Mutations in an antibody Fv against a CpXC domain-containing protein

The starting design is an antibody Fv that sits on a bacterial CpXC domain-containing protein mainly through its heavy-chain loops.

Target sequence: MPKILCECDEVIRLHDIPSPNVLMMISDEEYDEFSGLIDAEELYMRMKMIVKCPSCKRLYFFSKGIESPAEIYTFERLRE

Starting design: VH: QITLKESGPTLVKPTQTLTLTCTFSGFSLDHWAVYLSWIRQPPGKALEWLASIYVKDDKAYNPSLKSRLTVTKDTSKNQVVLTMTNMDPVDTATYYCARGFRSYIDYWGQGTLVTVSS VL: DIQMTQSPSSLSTSVGDRVTITCRASQDSKNPLAWYQQKPGKAPKLLIYDDNKLASGVASRFSGSGSGTDFTFTISSLQPEDVATYFCQQLDGDLITFGQGTKLEIK

In silico complex, binder last:
Amino acid sequence: MPKILCECDEVIRLHDIPSPNVLMMISDEEYDEFSGLIDAEELYMRMKMIVKCPSCKRLYFFSKGIESPAEIYTFERLRE
Amino acid sequence: QITLKESGPTLVKPTQTLTLTCTFSGFSLDHWAVYLSWIRQPPGKALEWLASIYVKDDKAYNPSLKSRLTVTKDTSKNQVVLTMTNMDPVDTATYYCARGFRSYIDYWGQGTLVTVSS
Amino acid sequence: DIQMTQSPSSLSTSVGDRVTITCRASQDSKNPLAWYQQKPGKAPKLLIYDDNKLASGVASRFSGSGSGTDFTFTISSLQPEDVATYFCQQLDGDLITFGQGTKLEIK
Repeated sequence: MPKILCECDEVIRLHDIPSPNVLMMISDEEYDEFSGLIDAEELYMRMKMIVKCPSCKRLYFFSKGIESPAEIYTFERLRE
Repeated sequence: QITLKESGPTLVKPTQTLTLTCTFSGFSLDHWAVYLSWIRQPPGKALEWLASIYVKDDKAYNPSLKSRLTVTKDTSKNQVVLTMTNMDPVDTATYYCARGFRSYIDYWGQGTLVTVSS
Repeated sequence: DIQMTQSPSSLSTSVGDRVTITCRASQDSKNPLAWYQQKPGKAPKLLIYDDNKLASGVASRFSGSGSGTDFTFTISSLQPEDVATYFCQQLDGDLITFGQGTKLEIK
């Protein structure tokens, strides 16, 4: 089962289903390629995975798939 | 079309090592939610999970059999190989490879019966 | 490690009857449960996933319910083609655990 070691040393476990540490994202442009009724698994497979660290709130965005390096984002602040 | 097919010997002698190959098509093991599992079923008995292989060569093994099992993949050939050492007549079973997605197994190979006898 | 116990282990009933099979987990894995149908000489077929969701192409007479440690599989009106063995399955972390099965026959 895949897991992520965060730079803050938190081990992020991904095996819960649904996982509280995983967000799935699809761009608006990619969403526009669908029409009518769609298969849930097909949609899930097209989405990109974002892993959120529960400890330090870093986001690991796998924009090119899980086998490619993730883009790492740090939480800055809530913007008012 | 997603397909999986098991291949390997159908008769193995006690103490020998079993090597089974799963050849699959219609999917890749490059997504975090998709995995390939080996599952066996002795004649007339329950299903028993053996091993799973995930993206980035991550693996899981049945704890009661872990010392006897090895699973590897060759993504260039769409193949996963199961090796099980020290076979015994109690290991006689139909061996399946199957695709898992998240929490469930949605595609199964036809299975191959492996008989372990003298 | 989670043990999955099915009840009953076998069942014989009539066409048109309501069939109920239960699956009990020794502890709550927090993971969803799946149900499979297996006919003799064939690989299992997924019927229900995520406790109560019908797999693609599966007849609406099949349903699932339950949560936590107690799960129920129902055939609302048994048909002749439903003669099979039925299995539940869960993940426990990386481990895949199956129930021992329920053999369903027609009187």

All structures and effects on binding described here are computed, not measured in experiments. Numbering is sequential along each chain, and binder residues are marked heavy or light.

Heavy H31, W32, A33 and V34 in CDR-H1, with heavy F101 and R102 in CDR-H3, gather around helical target residues Y44 and M45, while heavy R99 forms a salt bridge with target E41. Heavy R102 and S103 and light N31 and P32 meet target loop residue I17. CDR-H2 reaches target I66 and E67 and shares the target's N-terminal end with light D94.

Candidate 1. Heavy K56E, in CDR-H2, comes out about level with the starting design in the prediction. The lysine rests against target I66, whereas the glutamate only grazes target I66 and E67. Neither that packing nor the positive charge appears to matter much, and the starting design remains the working design.

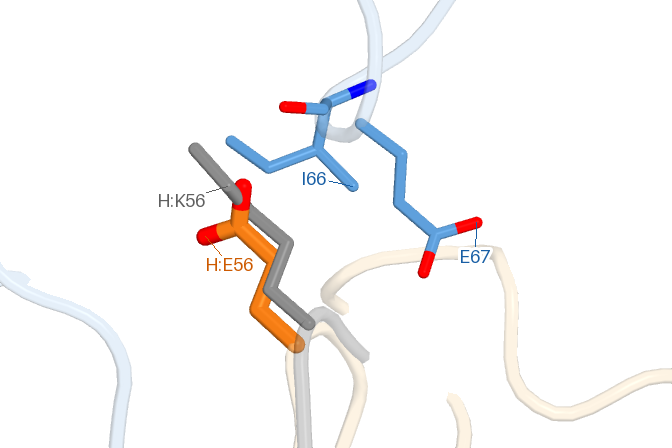
Heavy K56E beside target I66 and E67, with the old side chain in gray, the new one in orange and target residues in blue. Throughout, dashed lines are the polar contacts of just the one model drawn; the discussion ignores those that don't recur across predictions.

Candidate 2. Heavy A33R, in CDR-H1, comes out ahead in the prediction. The alanine simply touches target Y44. The arginine keeps that contact and adds hydrogen bonds to Y44 and the backbone of target L14 and D16, while heavy W32 shifts from target Y44 to L14. The gain probably reflects arginine's reach and its hydrogen-bond donors, which suit the backbone carbonyls of a loop. The mutation enters the working design.

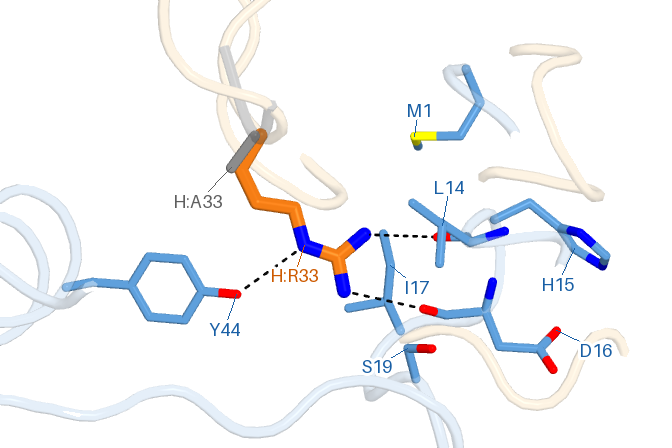
Heavy A33R with target L14, D16, I17 and Y44.

Candidate 3. Heavy R102F with light K30W falls far behind the working design in the prediction. Phenylalanine still lies against target I17 and Y44 but cannot make the arginine's hydrogen bond to Y44. Light position 30 only brushes target I17 with either side chain. Heavy F101 also loses contact with target Y44, and light D94 loses its hydrogen bond to target M1. Poorer engagement of Y44 is a plausible cause, although the mutations are not separated.

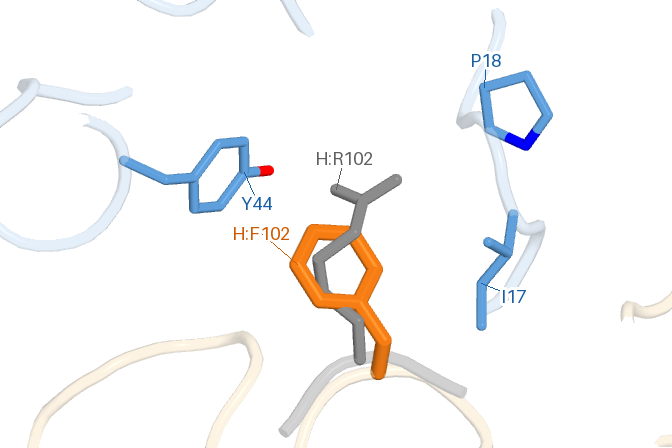
Heavy R102F with target I17, P18 and Y44.

Candidate 4. The prediction puts heavy R33A with light P32G behind. Returning to alanine removes the hydrogen bonds to target L14, D16 and Y44, and glycine in CDR-L1 gives up most of the proline's contact with target I17. Given candidate 2, the reversion could explain the loss by itself, so the cost of the glycine is unknown.

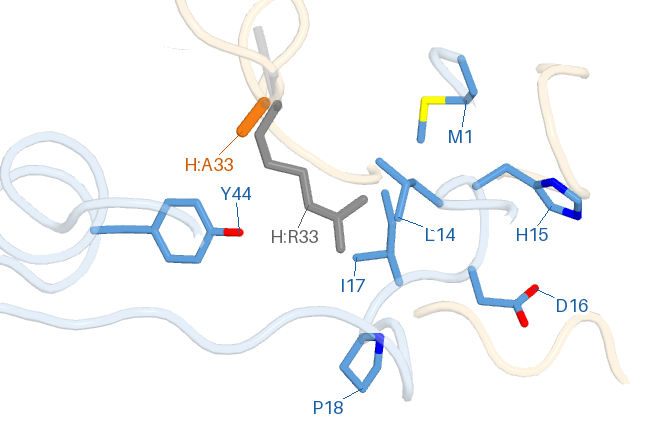
Heavy R33A with target L14, D16, I17 and Y44.

Candidate 5. Heavy D58N with light D94I finishes roughly even in the prediction. Both aspartates hydrogen-bond to the backbone of target M1. Their replacements lie against target P2 instead, the isoleucine also reaches target H15, and heavy W32 gains a backbone hydrogen bond with target M1. The target's N-terminal end seems to accept alternative arrangements. The working design is unchanged.

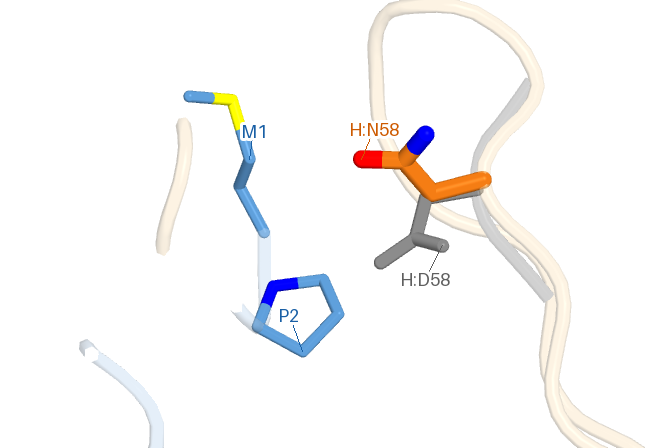
Heavy D58N with target M1 and P2.

Candidate 6. Heavy H31W with light P32L comes out far behind in the prediction. Tryptophan keeps the histidine's contacts with target Y44 and M45 and adds target M24, but leucine largely loses the proline's contact with target I17. Heavy W32 also leaves target L14, and light D94 no longer hydrogen-bonds to target M1. The larger side chains may disturb how the loops sit, though either mutation could be responsible.

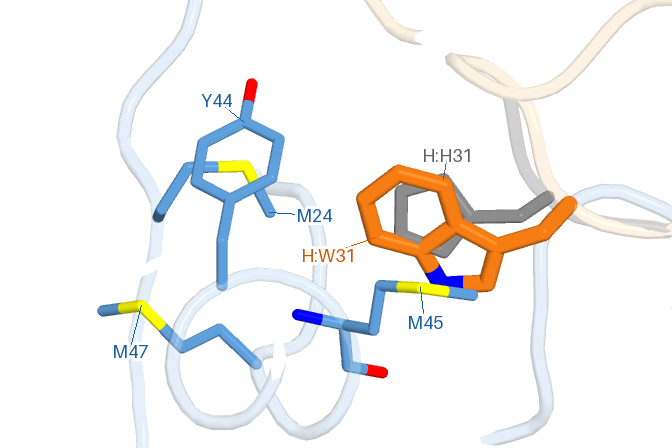
Heavy H31W with target M24, Y44, M45 and M47.

Candidate 7. Light N31S, in CDR-L1, leaves the prediction essentially level. The asparagine hydrogen-bonds to the backbone of target I17, whereas the shorter serine makes no lasting contact. That bond appears dispensable, perhaps because water can replace it. The working design keeps the asparagine.

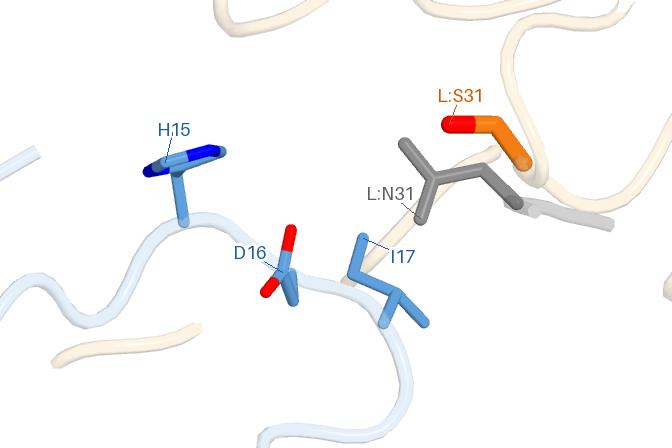
Light N31S with target H15, D16 and I17.

Candidate 8. With heavy F101K, in CDR-H3, the design comes out behind in the prediction. Phenylalanine spans target E41, Y44 and M45. Lysine retains E41 and M45, even forming a salt bridge with E41, but loses Y44, as does heavy H31. The light D94 hydrogen bond to target M1 also disappears. Aromatic cover over this helical surface seems to be worth more than an added charge pair.

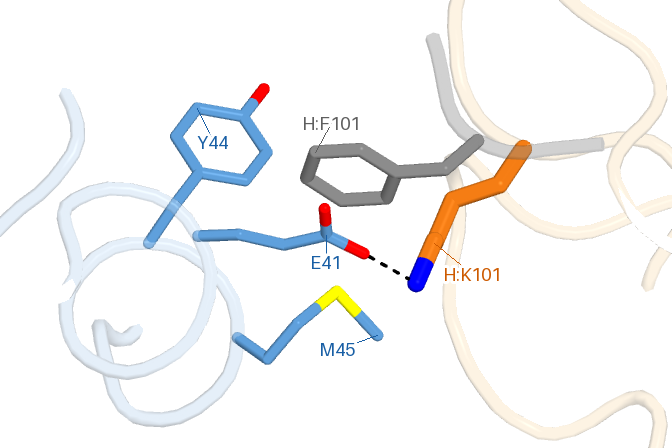
Heavy F101K with target E41, Y44 and M45.

Candidate 9. Heavy W32Y with heavy K56R lands far behind in the prediction. The tryptophan lies on a hydrophobic patch formed by target L14, V22, M24, M49 and I66. Tyrosine keeps all but I66 and hydrogen-bonds to target Y44. The arginine replaces the lysine's packing against target E67 with a contact to target I66 and hydrogen bonds to both. Meanwhile, heavy R102 loses its hydrogen bond to target Y44, and light P32 comes off target I17. The new hydroxyl may upset the bonding around Y44, but its effect is not isolated.

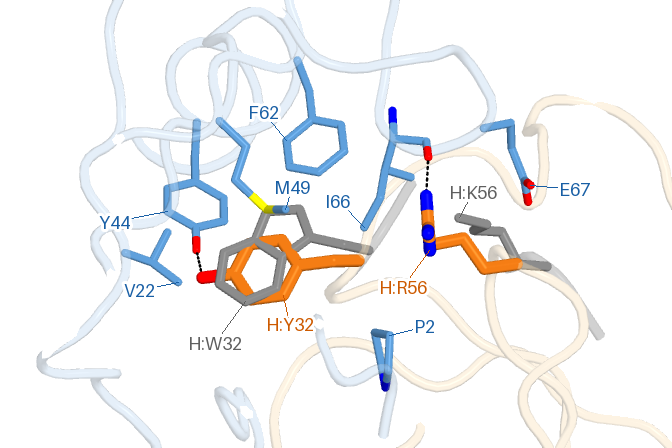
Heavy W32Y and heavy K56R with target V22, Y44, M49, I66 and E67.

Candidate 10. Heavy W32F with heavy K56E comes out ahead in the prediction. Phenylalanine keeps the tryptophan's contacts with target V22, M24, M49 and I66 and exchanges target L14 for Y44. The glutamate touches target E67, as the lysine does in the working design. Because heavy K56E alone is neutral in candidate 1, albeit in an earlier background, phenylalanine is the likelier contributor. Its smaller, nonpolar ring may fit the patch without competing for hydrogen bonds. Both mutations are carried forward.

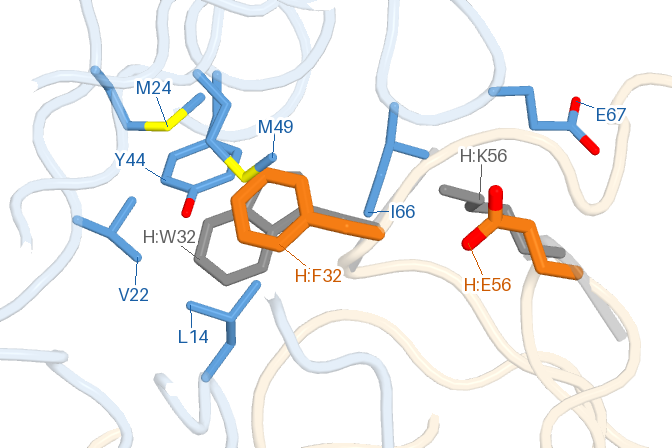
Heavy W32F and heavy K56E with target V22, M24, Y44, M49, I66 and E67.

Candidate 11. Heavy A60D with light L91D is about even with the working design in the prediction. Unlike the alanine, heavy D60 reaches target M1 and hydrogen-bonds to its backbone, while light D91 gives up the leucine's faint contact with target I17. Heavy F32 shifts its contacts, and heavy D30 comes near the like charge of target E67. Gains and losses may cancel, and neither mutation is kept.

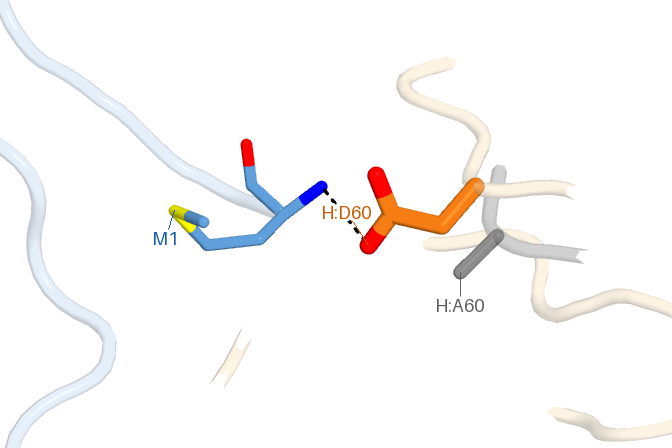
Heavy A60D with target M1.

Candidate 12. The prediction places heavy Y104R with heavy D106S, both in CDR-H3, ahead. Beforehand, the tyrosine skims target E41 and the aspartate holds a negative charge close to it. Neither new residue contacts the target consistently. Relief of charge repulsion is a reasonable explanation, possibly helped by a more positive loop, but the credit cannot be divided. Both mutations join the working design.

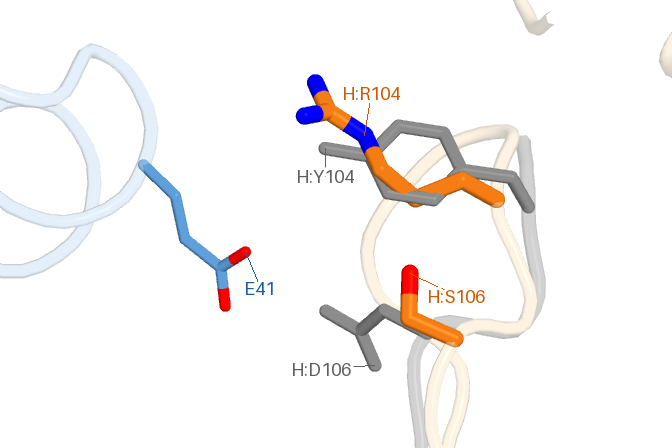
Heavy D106S and heavy Y104R with target E41.

Candidate 13. Heavy Y54N with light G93L comes out behind in the prediction. Heavy Y54 has no stable target contact at this stage, and the asparagine only grazes target M1. In CDR-L3, leucine settles against target H15, which the glycine scarcely reaches, while neighbouring light D94 loses both its packing and its hydrogen bond with target M1. Replacing the flexible glycine may reshape that loop, although the heavy mutation could also contribute.

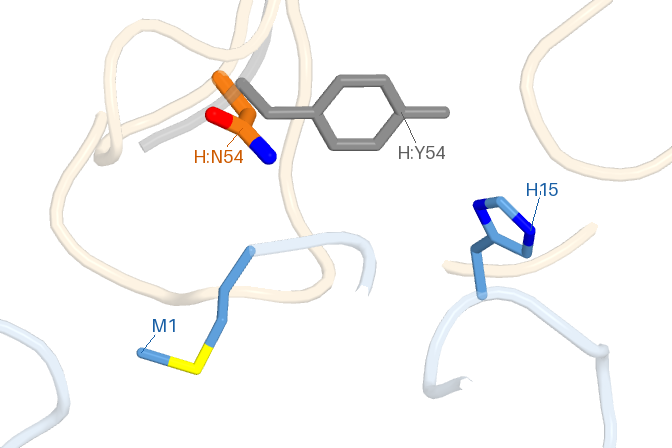
Heavy Y54N with target M1 and H15.

Candidate 14. Heavy Y54L with heavy V55K ends up behind in the prediction. Heavy position 54 stays clear of the target, while lysine keeps the valine's contacts with target I66 and E67 and adds a salt bridge to E67. Elsewhere, heavy F32 loses target V22, and the hydrogen bonds from heavy R33 to target D16 and from light D94 to target M1 disappear. These losses may outweigh the salt bridge. Both candidates that replace heavy Y54 fall behind, which suggests a supporting role without proving one.

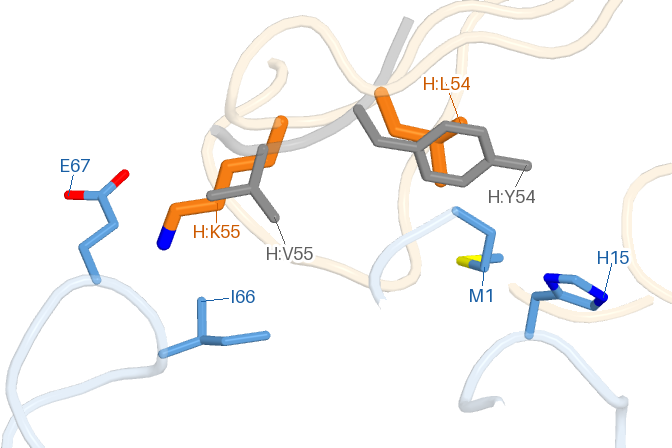
Heavy V55K and heavy Y54L with target M1, H15, I66 and E67.

Candidate 15. Heavy R33P with heavy R99F comes out far behind in the prediction. Proline still touches target Y44 but has no donors to replace the arginine's hydrogen bonds to target L14, D16 and Y44. Phenylalanine reduces the salt bridge with target E41 to a glancing contact, and heavy F32 slides from target V22 and M24 toward P2, L14 and H15. Removing these polar anchors together probably explains the large loss.

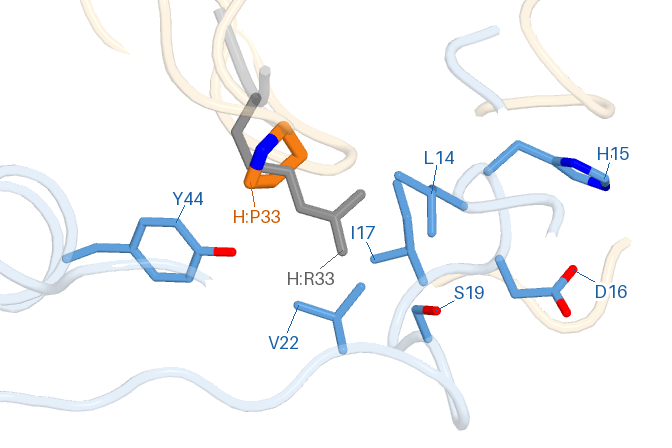
Heavy R33P with target L14, D16, I17 and Y44.

The best design overall is candidate 12, which carries heavy W32F, A33R, K56E, Y104R and D106S with an unchanged light chain. It comes out far ahead of the start in the prediction, and its interface is modelled with confidence.

Final design: VH: QITLKESGPTLVKPTQTLTLTCTFSGFSLDHFRVYLSWIRQPPGKALEWLASIYVEDDKAYNPSLKSRLTVTKDTSKNQVVLTMTNMDPVDTATYYCARGFRSRISYWGQGTLVTVSS VL: DIQMTQSPSSLSTSVGDRVTITCRASQDSKNPLAWYQQKPGKAPKLLIYDDNKLASGVASRFSGSGSGTDFTFTISSLQPEDVATYFCQQLDGDLITFGQGTKLEIK

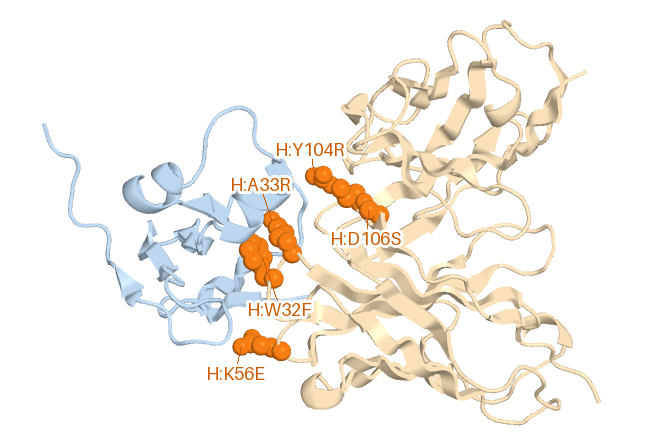
The final complex, with the target in pale blue, the binder in pale orange and side chains that differ from the start as orange spheres.

The predictions favor a binder built around target Y44 and the surfaces beside it. Heavy position 33 is best served by arginine, which links Y44 to the backbone of target L14 and D16. Phenylalanine suits heavy position 32, over target strand residues V22, M24 and M49, and heavy position 101, over target Y44 and M45. Near target E41, the favored arrangement keeps the heavy R99 salt bridge and has no acidic side chain at heavy position 106. Heavy R102, heavy H31 and light P32 are also worth retaining, although the evidence for them, as for heavy positions 99 and 106, comes from paired mutations.

Heavy position 56, light position 31 and the contacts with target M1 appear more tolerant. The light D94 hydrogen bond vanishes in several candidates that fall behind, yet candidate 5 does without it at no apparent cost. The predictions disfavor removing the arginine hydrogen bonds to target Y44, enlarging heavy position 31 and light position 32 together, and gaining a salt bridge at the expense of the central hydrophobic packing.